The binder covers a mixed surface on a cupin 2 conserved barrel domain-containing protein from the Terrabacteria group. Strands and short helices bring aromatic and aliphatic side chains together there, with several acidic ones nearby. The binder is a 63-residue minibinder with two helices joined by a loop.

Target sequence: MAAVERFVIGDAKVWFQRLDQQVHLADVLDKGSGAQMSVGFGRYGKGERNPWKVTYDEALIITKGEFTVDGPDGPVTAHAGEVIYLRANTEVLYQAGEDTELVYVTYPHWLDATEKSAEADRLTEFHPA

Starting binder: NKEKKKERLKKEVKRLLKQAVEEAKAIKKSLEEGISPSDIYYQIRFLRHVIKRAAKLIKEIKQ

Structure prediction before any mutation:
């Protein structure tokens, strides 16, 4: 395992789709990789909405498009080159104003945190793409 | 009523089992294509959760 790794979206080999939406995500680093964080790529089609509750801290780095996270203090919108930060235990609505690509980074690992939480049953919303 | 709830839970279990079959097929394909062990484990985590959810719902139907 290299001490320093580089990833591009084409490196993501395993994708999951939320329900029947144009909402896709793929981890490239997680607990199984030995990383302390989850790192992955996300793709949202224009107009897609995803209600979620983060049980981990999450940084969203927008690489293309327009992405909004609507939480308790109102909507926060970011474009390419901008970052949105979510603190754990926040209910949000993820929304894409345009076709969007992003990187998500979570601490702790988002799958582990979700599995241990009241949100665990929500994992069945994701299926192979 | 209780009978409608039971039928709704059975329908959901059937949906989850169909999802589990799809996920198992994706894992098999990934193994055939030489996808990394860490990516296979990532896929297995989702399948494991689908099965756990289905088992939980079957227990609820019994009562």

Every structure and outcome here is computed, with no binding measured in the lab. Each design mutates the template, meaning the best binder so far, and is compared with it. Residues belong to the binder unless marked as the target's.

## Design 1: two arginines

Q: What does R45->V + R53->Y do?

A: It is expected to hurt badly. On the second helix, R45 forms salt bridges with target D112 and E115, and R53 with target D121. Neither replacement is charged, but the mutant cannot be placed reliably, so the cause stays uncertain.

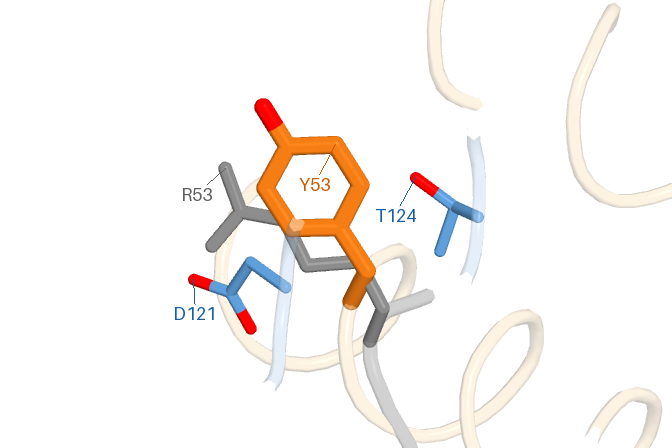
R53->Y near target D121 and T124, with the old side chain gray, the new one orange and target residues blue. Throughout, dashed lines are the polar contacts of just the one model drawn; the description keeps to bonds found in a majority of the models.

## Design 2: loop and helix

Q: How does I35->L + H49->I fare?

A: The modelled interaction gets stronger, and this becomes the template. In the loop, L35 rests against target K13, which isoleucine only grazed. I49 gives up histidine's hydrogen bond to the target A120 backbone, keeps target L123 and adds target E115. Better nonpolar packing at either position could explain the gain.

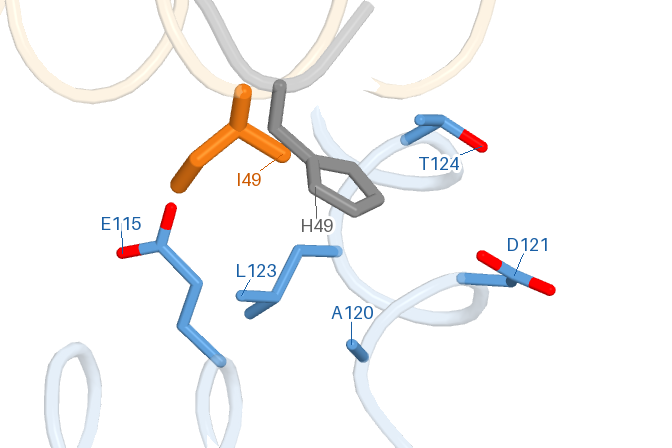
H49->I among target E115, A120, D121, L123 and T124.

## Design 3: an acid and a valine

Q: What about L35->D + Q43->V?

A: The calculation strongly disfavors it. D35 loses the hold on target K13 despite their opposite charges, which suggests this spot rewards packing along the lysine's carbon chain. V43 also shifts from target V14 to F16, so either mutation may be responsible.

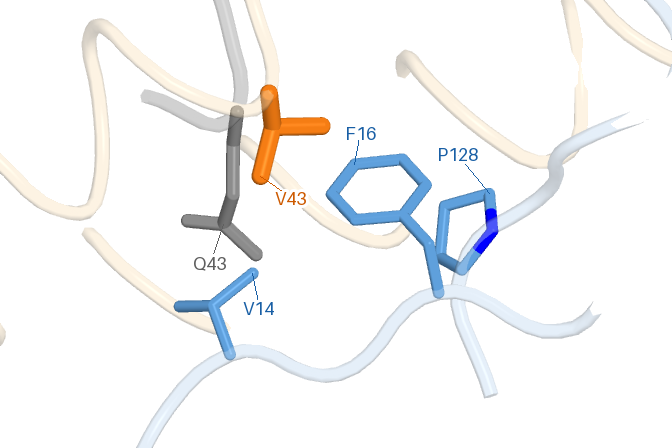
Q43->V with target V14, F16 and P128.

## Design 4: the aromatic pair

Q: What happens with Y42->L + F46->Y?

A: The result is far inferior by the score. Y42 spans target V14, F16, D27 and L111 and hydrogen-bonds to the target D27 backbone, whereas leucine only touches D27. Y46 loses target W110, perhaps because its hydroxyl suits that nonpolar patch poorly.

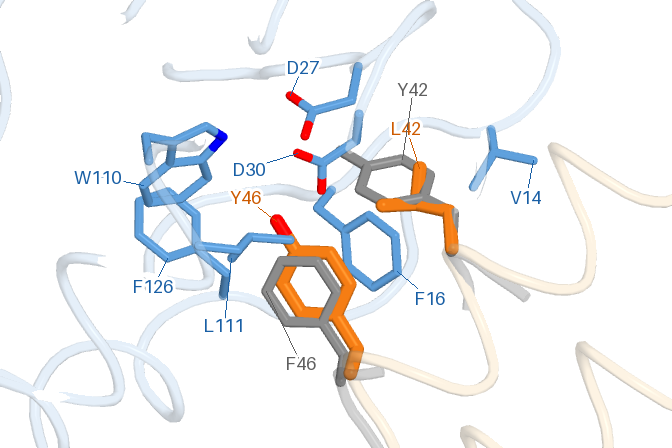
Y42->L + F46->Y facing target V14, F16, D27, W110, L111 and F126.

## Design 5: a valine and an amide

Q: How does L35->V + F46->N compare?

A: It is computed to be highly unfavorable, with no dependable binding pose. F46 normally nestles among target F16, W110, L111 and F126, a poor setting for a small polar amide. The shorter loop residue may contribute too.

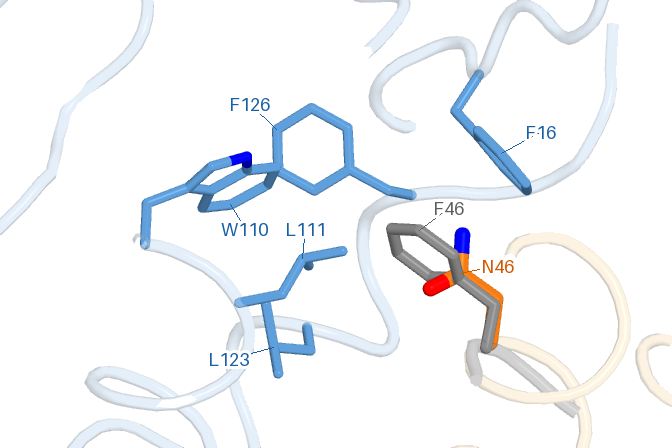
F46->N beside target F16, W110, L111, L123 and F126.

## Design 6: neighbors on the second helix

Q: What follows from R48->Y + I49->V?

A: The score hardly moves, and the template stays. Y48 leans on target E115, which arginine only brushed, while V49 keeps isoleucine's contacts with target E115 and L123. An added contact need not bring a predicted gain.

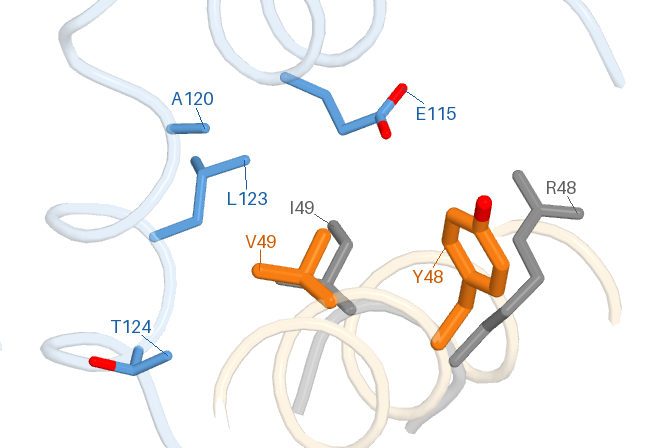
R48->Y + I49->V near target E115, A120, L123 and T124.

## Design 7: two charged positions

Q: What is the effect of D39->L + R53->N?

A: The modelled interaction gets weaker. L39 adds target K13 to its contact with target V14. N53 still touches target D121 and T124 but cannot form the salt bridge, a loss that plausibly outweighs the extra packing.

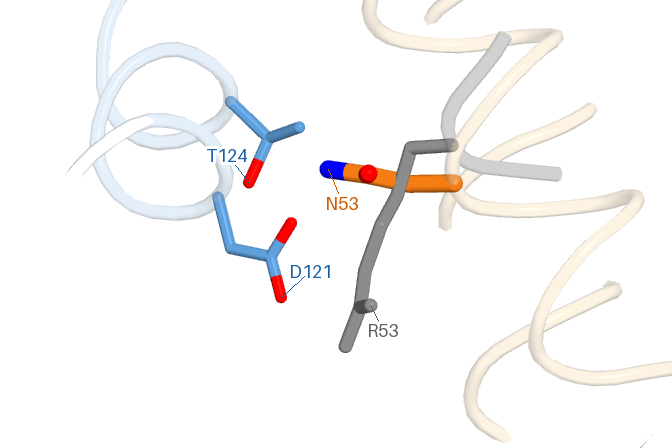
R53->N next to target D121 and T124.

## Design 8: one mutation per helix

Q: How does E23->T + K56->R turn out?

A: The calculation favors it, making it the new template. T23 lies against target P128, as glutamate did. R56 forms a salt bridge with target D121, where lysine had no stable contact in the template, and R53 gains a hydrogen bond to target T124. Arginine's broad charged tip may be the reason, though its effect is not isolated.

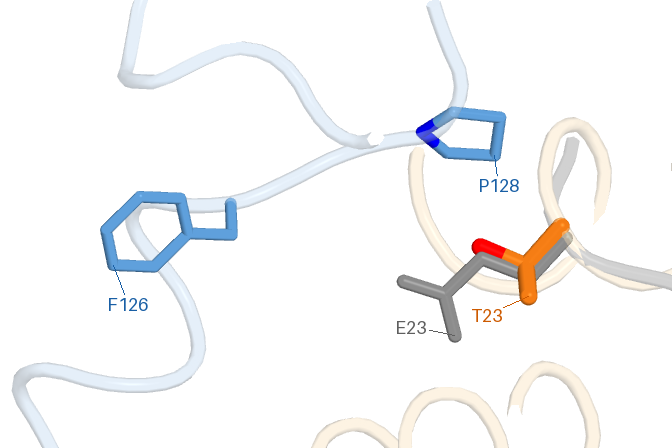
E23->T beside target F126 and P128.

## Design 9: two valines

Q: What does L35->V + I49->V do?

A: It is expected to hurt. V35 loses target K13 and only skims target V14. V49 keeps its partners and R45 gains packing on target L111 and D112, so the shortened loop residue is the likelier cause.

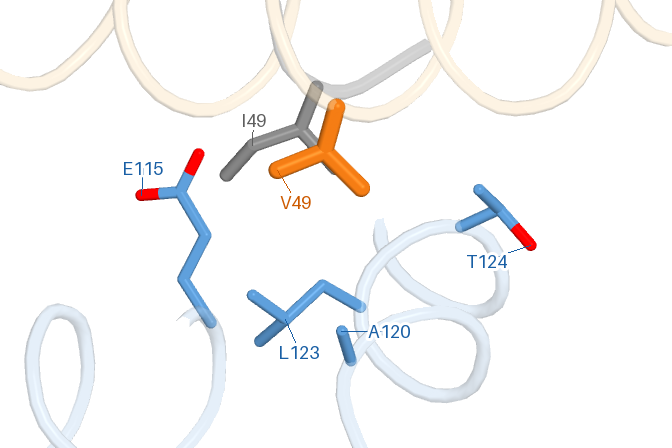
I49->V with target E115, A120, L123 and T124.

## Design 10: conservative swaps

Q: And R48->K + I49->V?

A: The calculation finds little difference, so the template is kept. Neither R48 nor K48 holds a lasting contact here, and V49 again meets target E115 and L123. Position 49 seems to accept either branched side chain.

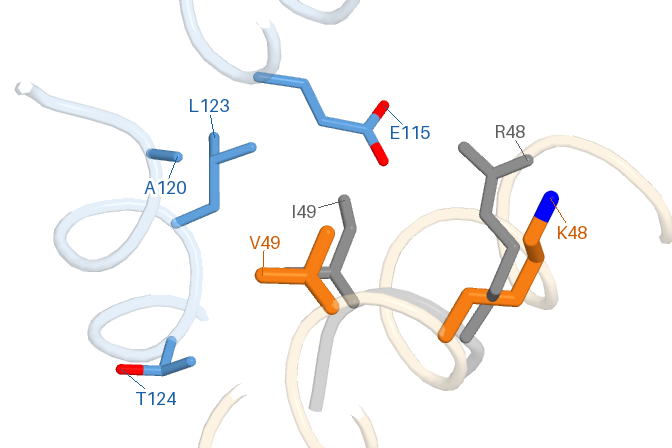
R48->K + I49->V beside target E115, A120, L123 and T124.

## Design 11: two amides

Q: What comes of L9->N + R45->Q?

A: It is superior by the score and takes over as the template. Position 9, on the first helix, has no persistent target contact before or after. Q45 trades salt bridges with target D112 and E115 for packing on target L111, while Y42 picks up target A26. A closer fit may repay the lost charge pairs, though N9 could act indirectly.

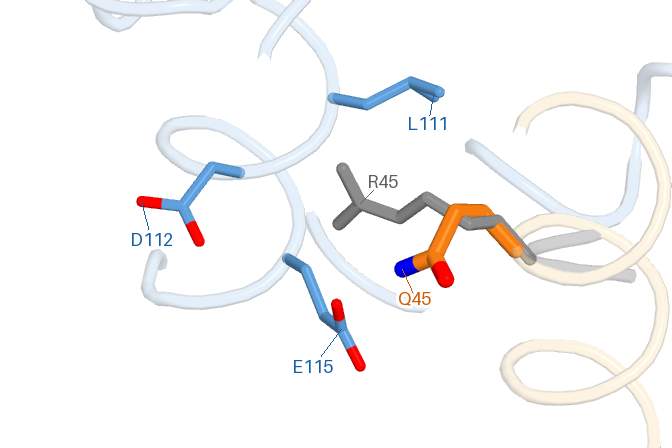
R45->Q near target L111, D112 and E115.

## Design 12: a ring and a charge

Q: How does Y42->L + R53->N perform?

A: The modelled interaction gets much weaker. L42 again touches only target D27. N53 loses both the salt bridge to target D121 and the hydrogen bond to target T124, and F46 slips off target F126. Both ends of the contact patch appear to loosen.

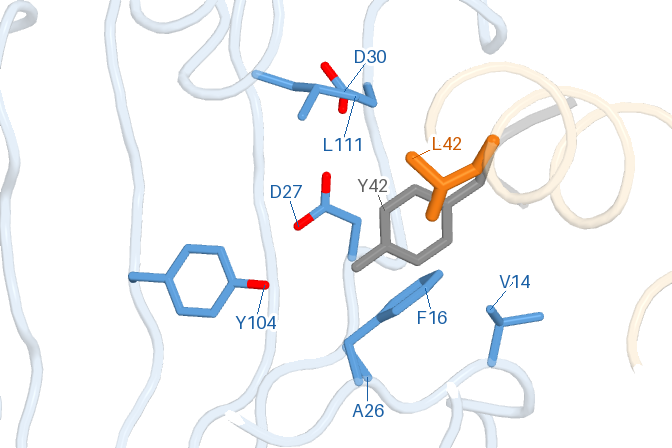
Y42->L facing target V14, F16, A26, D27, Y104 and L111.

## Design 13: nonpolar substitutions

Q: What about L16->F + D39->I?

A: It is computed to be unfavorable. F16 and I39 keep their respective partners, target T124 and V14. S38 gains target G32 and R53 a hydrogen bond to the target D121 backbone, but Y42 loses target V14. That loss may matter, although these mixed changes offer no clear explanation.

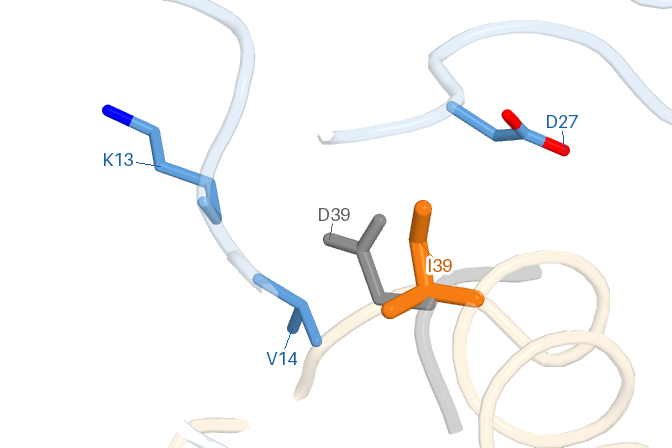
D39->I near target K13, V14 and D27.

## Design 14: an acid and a base

Q: Where does E22->D + Y42->R lead?

A: It is inferior by the score. Position 22 remains at the fringe of target P128. R42 forms salt bridges with target D27 and D30 but gives up tyrosine's broad packing and backbone hydrogen bond. Q45 gains a hydrogen bond to target D112, while K52 loses its salt bridge to target E115. Charge pairs seem a poor substitute for the ring.

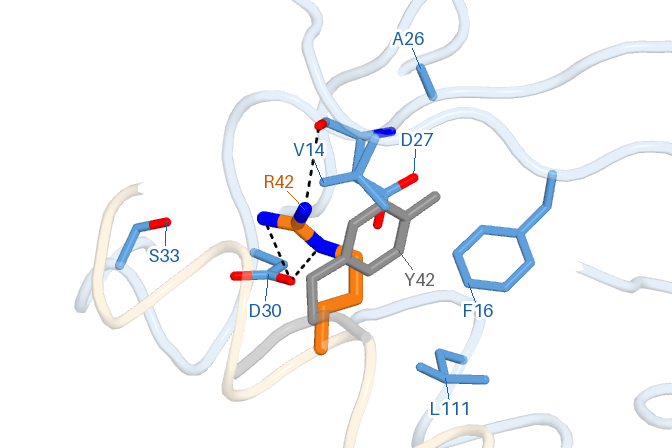
Y42->R among target V14, F16, D27, D30 and L111.

## Design 15: positions 41 and 45

Q: What happens with Y41->Q + Q45->M?

A: The calculation disfavors it. Y41 lies on target G32, where the absence of a side chain leaves room for a flat ring, and glutamine scarcely reaches it. M45 keeps target L111 and adds target D112, but sets a nonpolar group against an acid. Either could be costly.

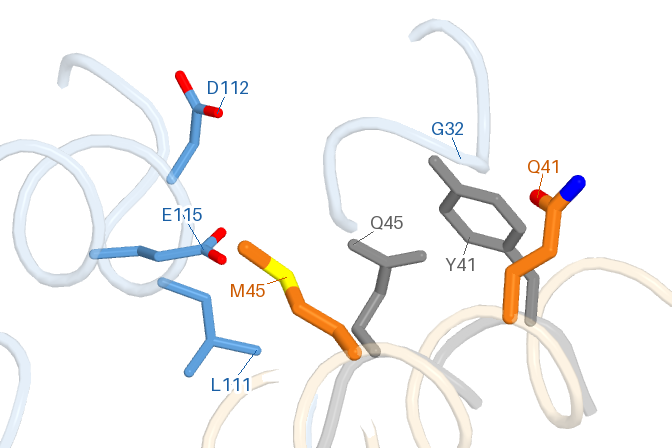
Y41->Q + Q45->M with target G32, L111, D112 and E115.

## Design 16: a leucine and a histidine

Q: How does F46->L + R56->H compare?

A: It is expected to hurt a great deal. L46 keeps target F16 and L111 but misses target W110 and F126, suggesting that a smaller hydrophobic group underfills the site. The shorter, mostly neutral H56 loses target D121, and R53 loses its hydrogen bond to target T124.

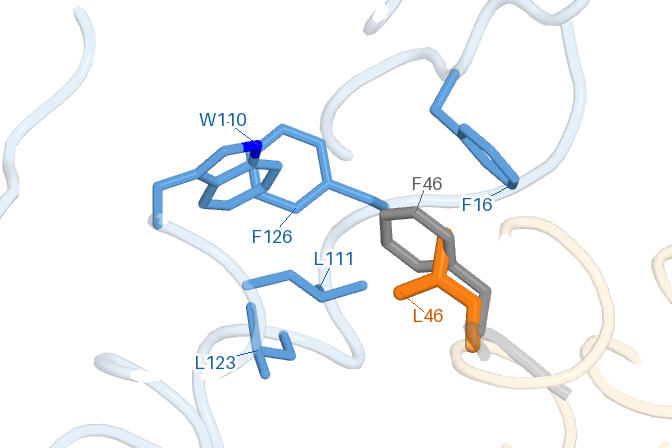
F46->L among target F16, W110, L111, L123 and F126.

## Design 17: one shorter, one longer

Q: What does Q19->N + V50->L do?

A: It is computed to be roughly neutral, leaving the template in place. N19 keeps target H127 and the hydrogen bond to the target F126 backbone. Around target T124, gains and losses may cancel: positions 19 and 53 lose hydrogen bonds, R15 gains them, and L50 adds packing.

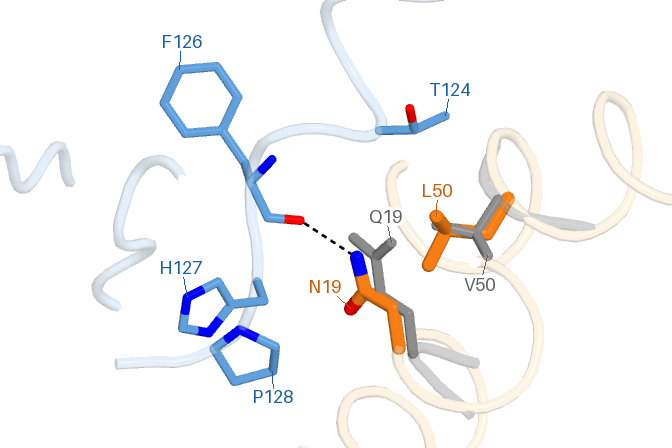
Q19->N + V50->L near target T124, F126, H127 and P128.

## Design 18: a proline and a leucine

Q: What is the result of F46->P + K52->L?

A: It is heavily disfavored by the calculation, and no trustworthy pose emerges. Proline removes the aromatic ring and tends to disrupt a helix, while leucine cannot replace K52's salt bridge to target E115.

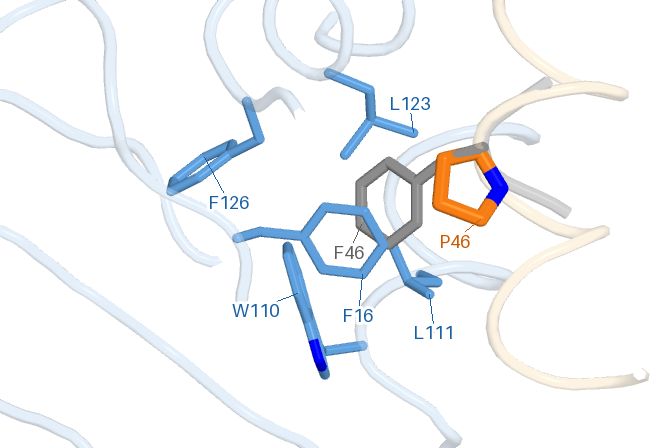
F46->P beside target F16, W110, L111, L123 and F126.

## What this target wants

The best binder is design 11, which carries L9->N + E23->T + I35->L + R45->Q + H49->I + K56->R. It is far superior to the start by the score, and its interface is predicted with confidence.

Final binder: NKEKKKERNKKEVKRLLKQAVETAKAIKKSLEEGLSPSDIYYQIQFLRIVIKRAARLIKEIKQ

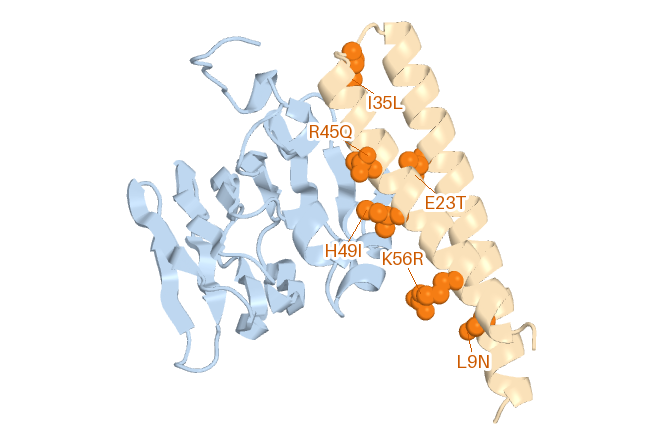
The whole final complex, with the target pale blue, the binder pale orange and mutated side chains as orange spheres.

The predictions favor an aromatic center on the second helix: Y42 for broad packing and a hydrogen bond to the target D27 backbone, and F46 for the patch formed by target F16, W110, L111 and F126. Around it they favor leucine at 35 against target K13, tyrosine at 41 over target G32, glutamine at 45 against target L111, and isoleucine or perhaps valine at 49 against target L123.

Farther along, positive side chains suit the target's acids, with R53 and R56 pairing with target D121, and K52 with target E115. On the first helix, an amide at 19 hydrogen-bonds to the target backbone, while T23 and A26 rest on target P128.

The predictions argue against replacing either central aromatic, shortening L35, removing the charge at 53 or making 39 nonpolar. Since all mutations came in pairs, the preferences that recur across several designs are the best supported.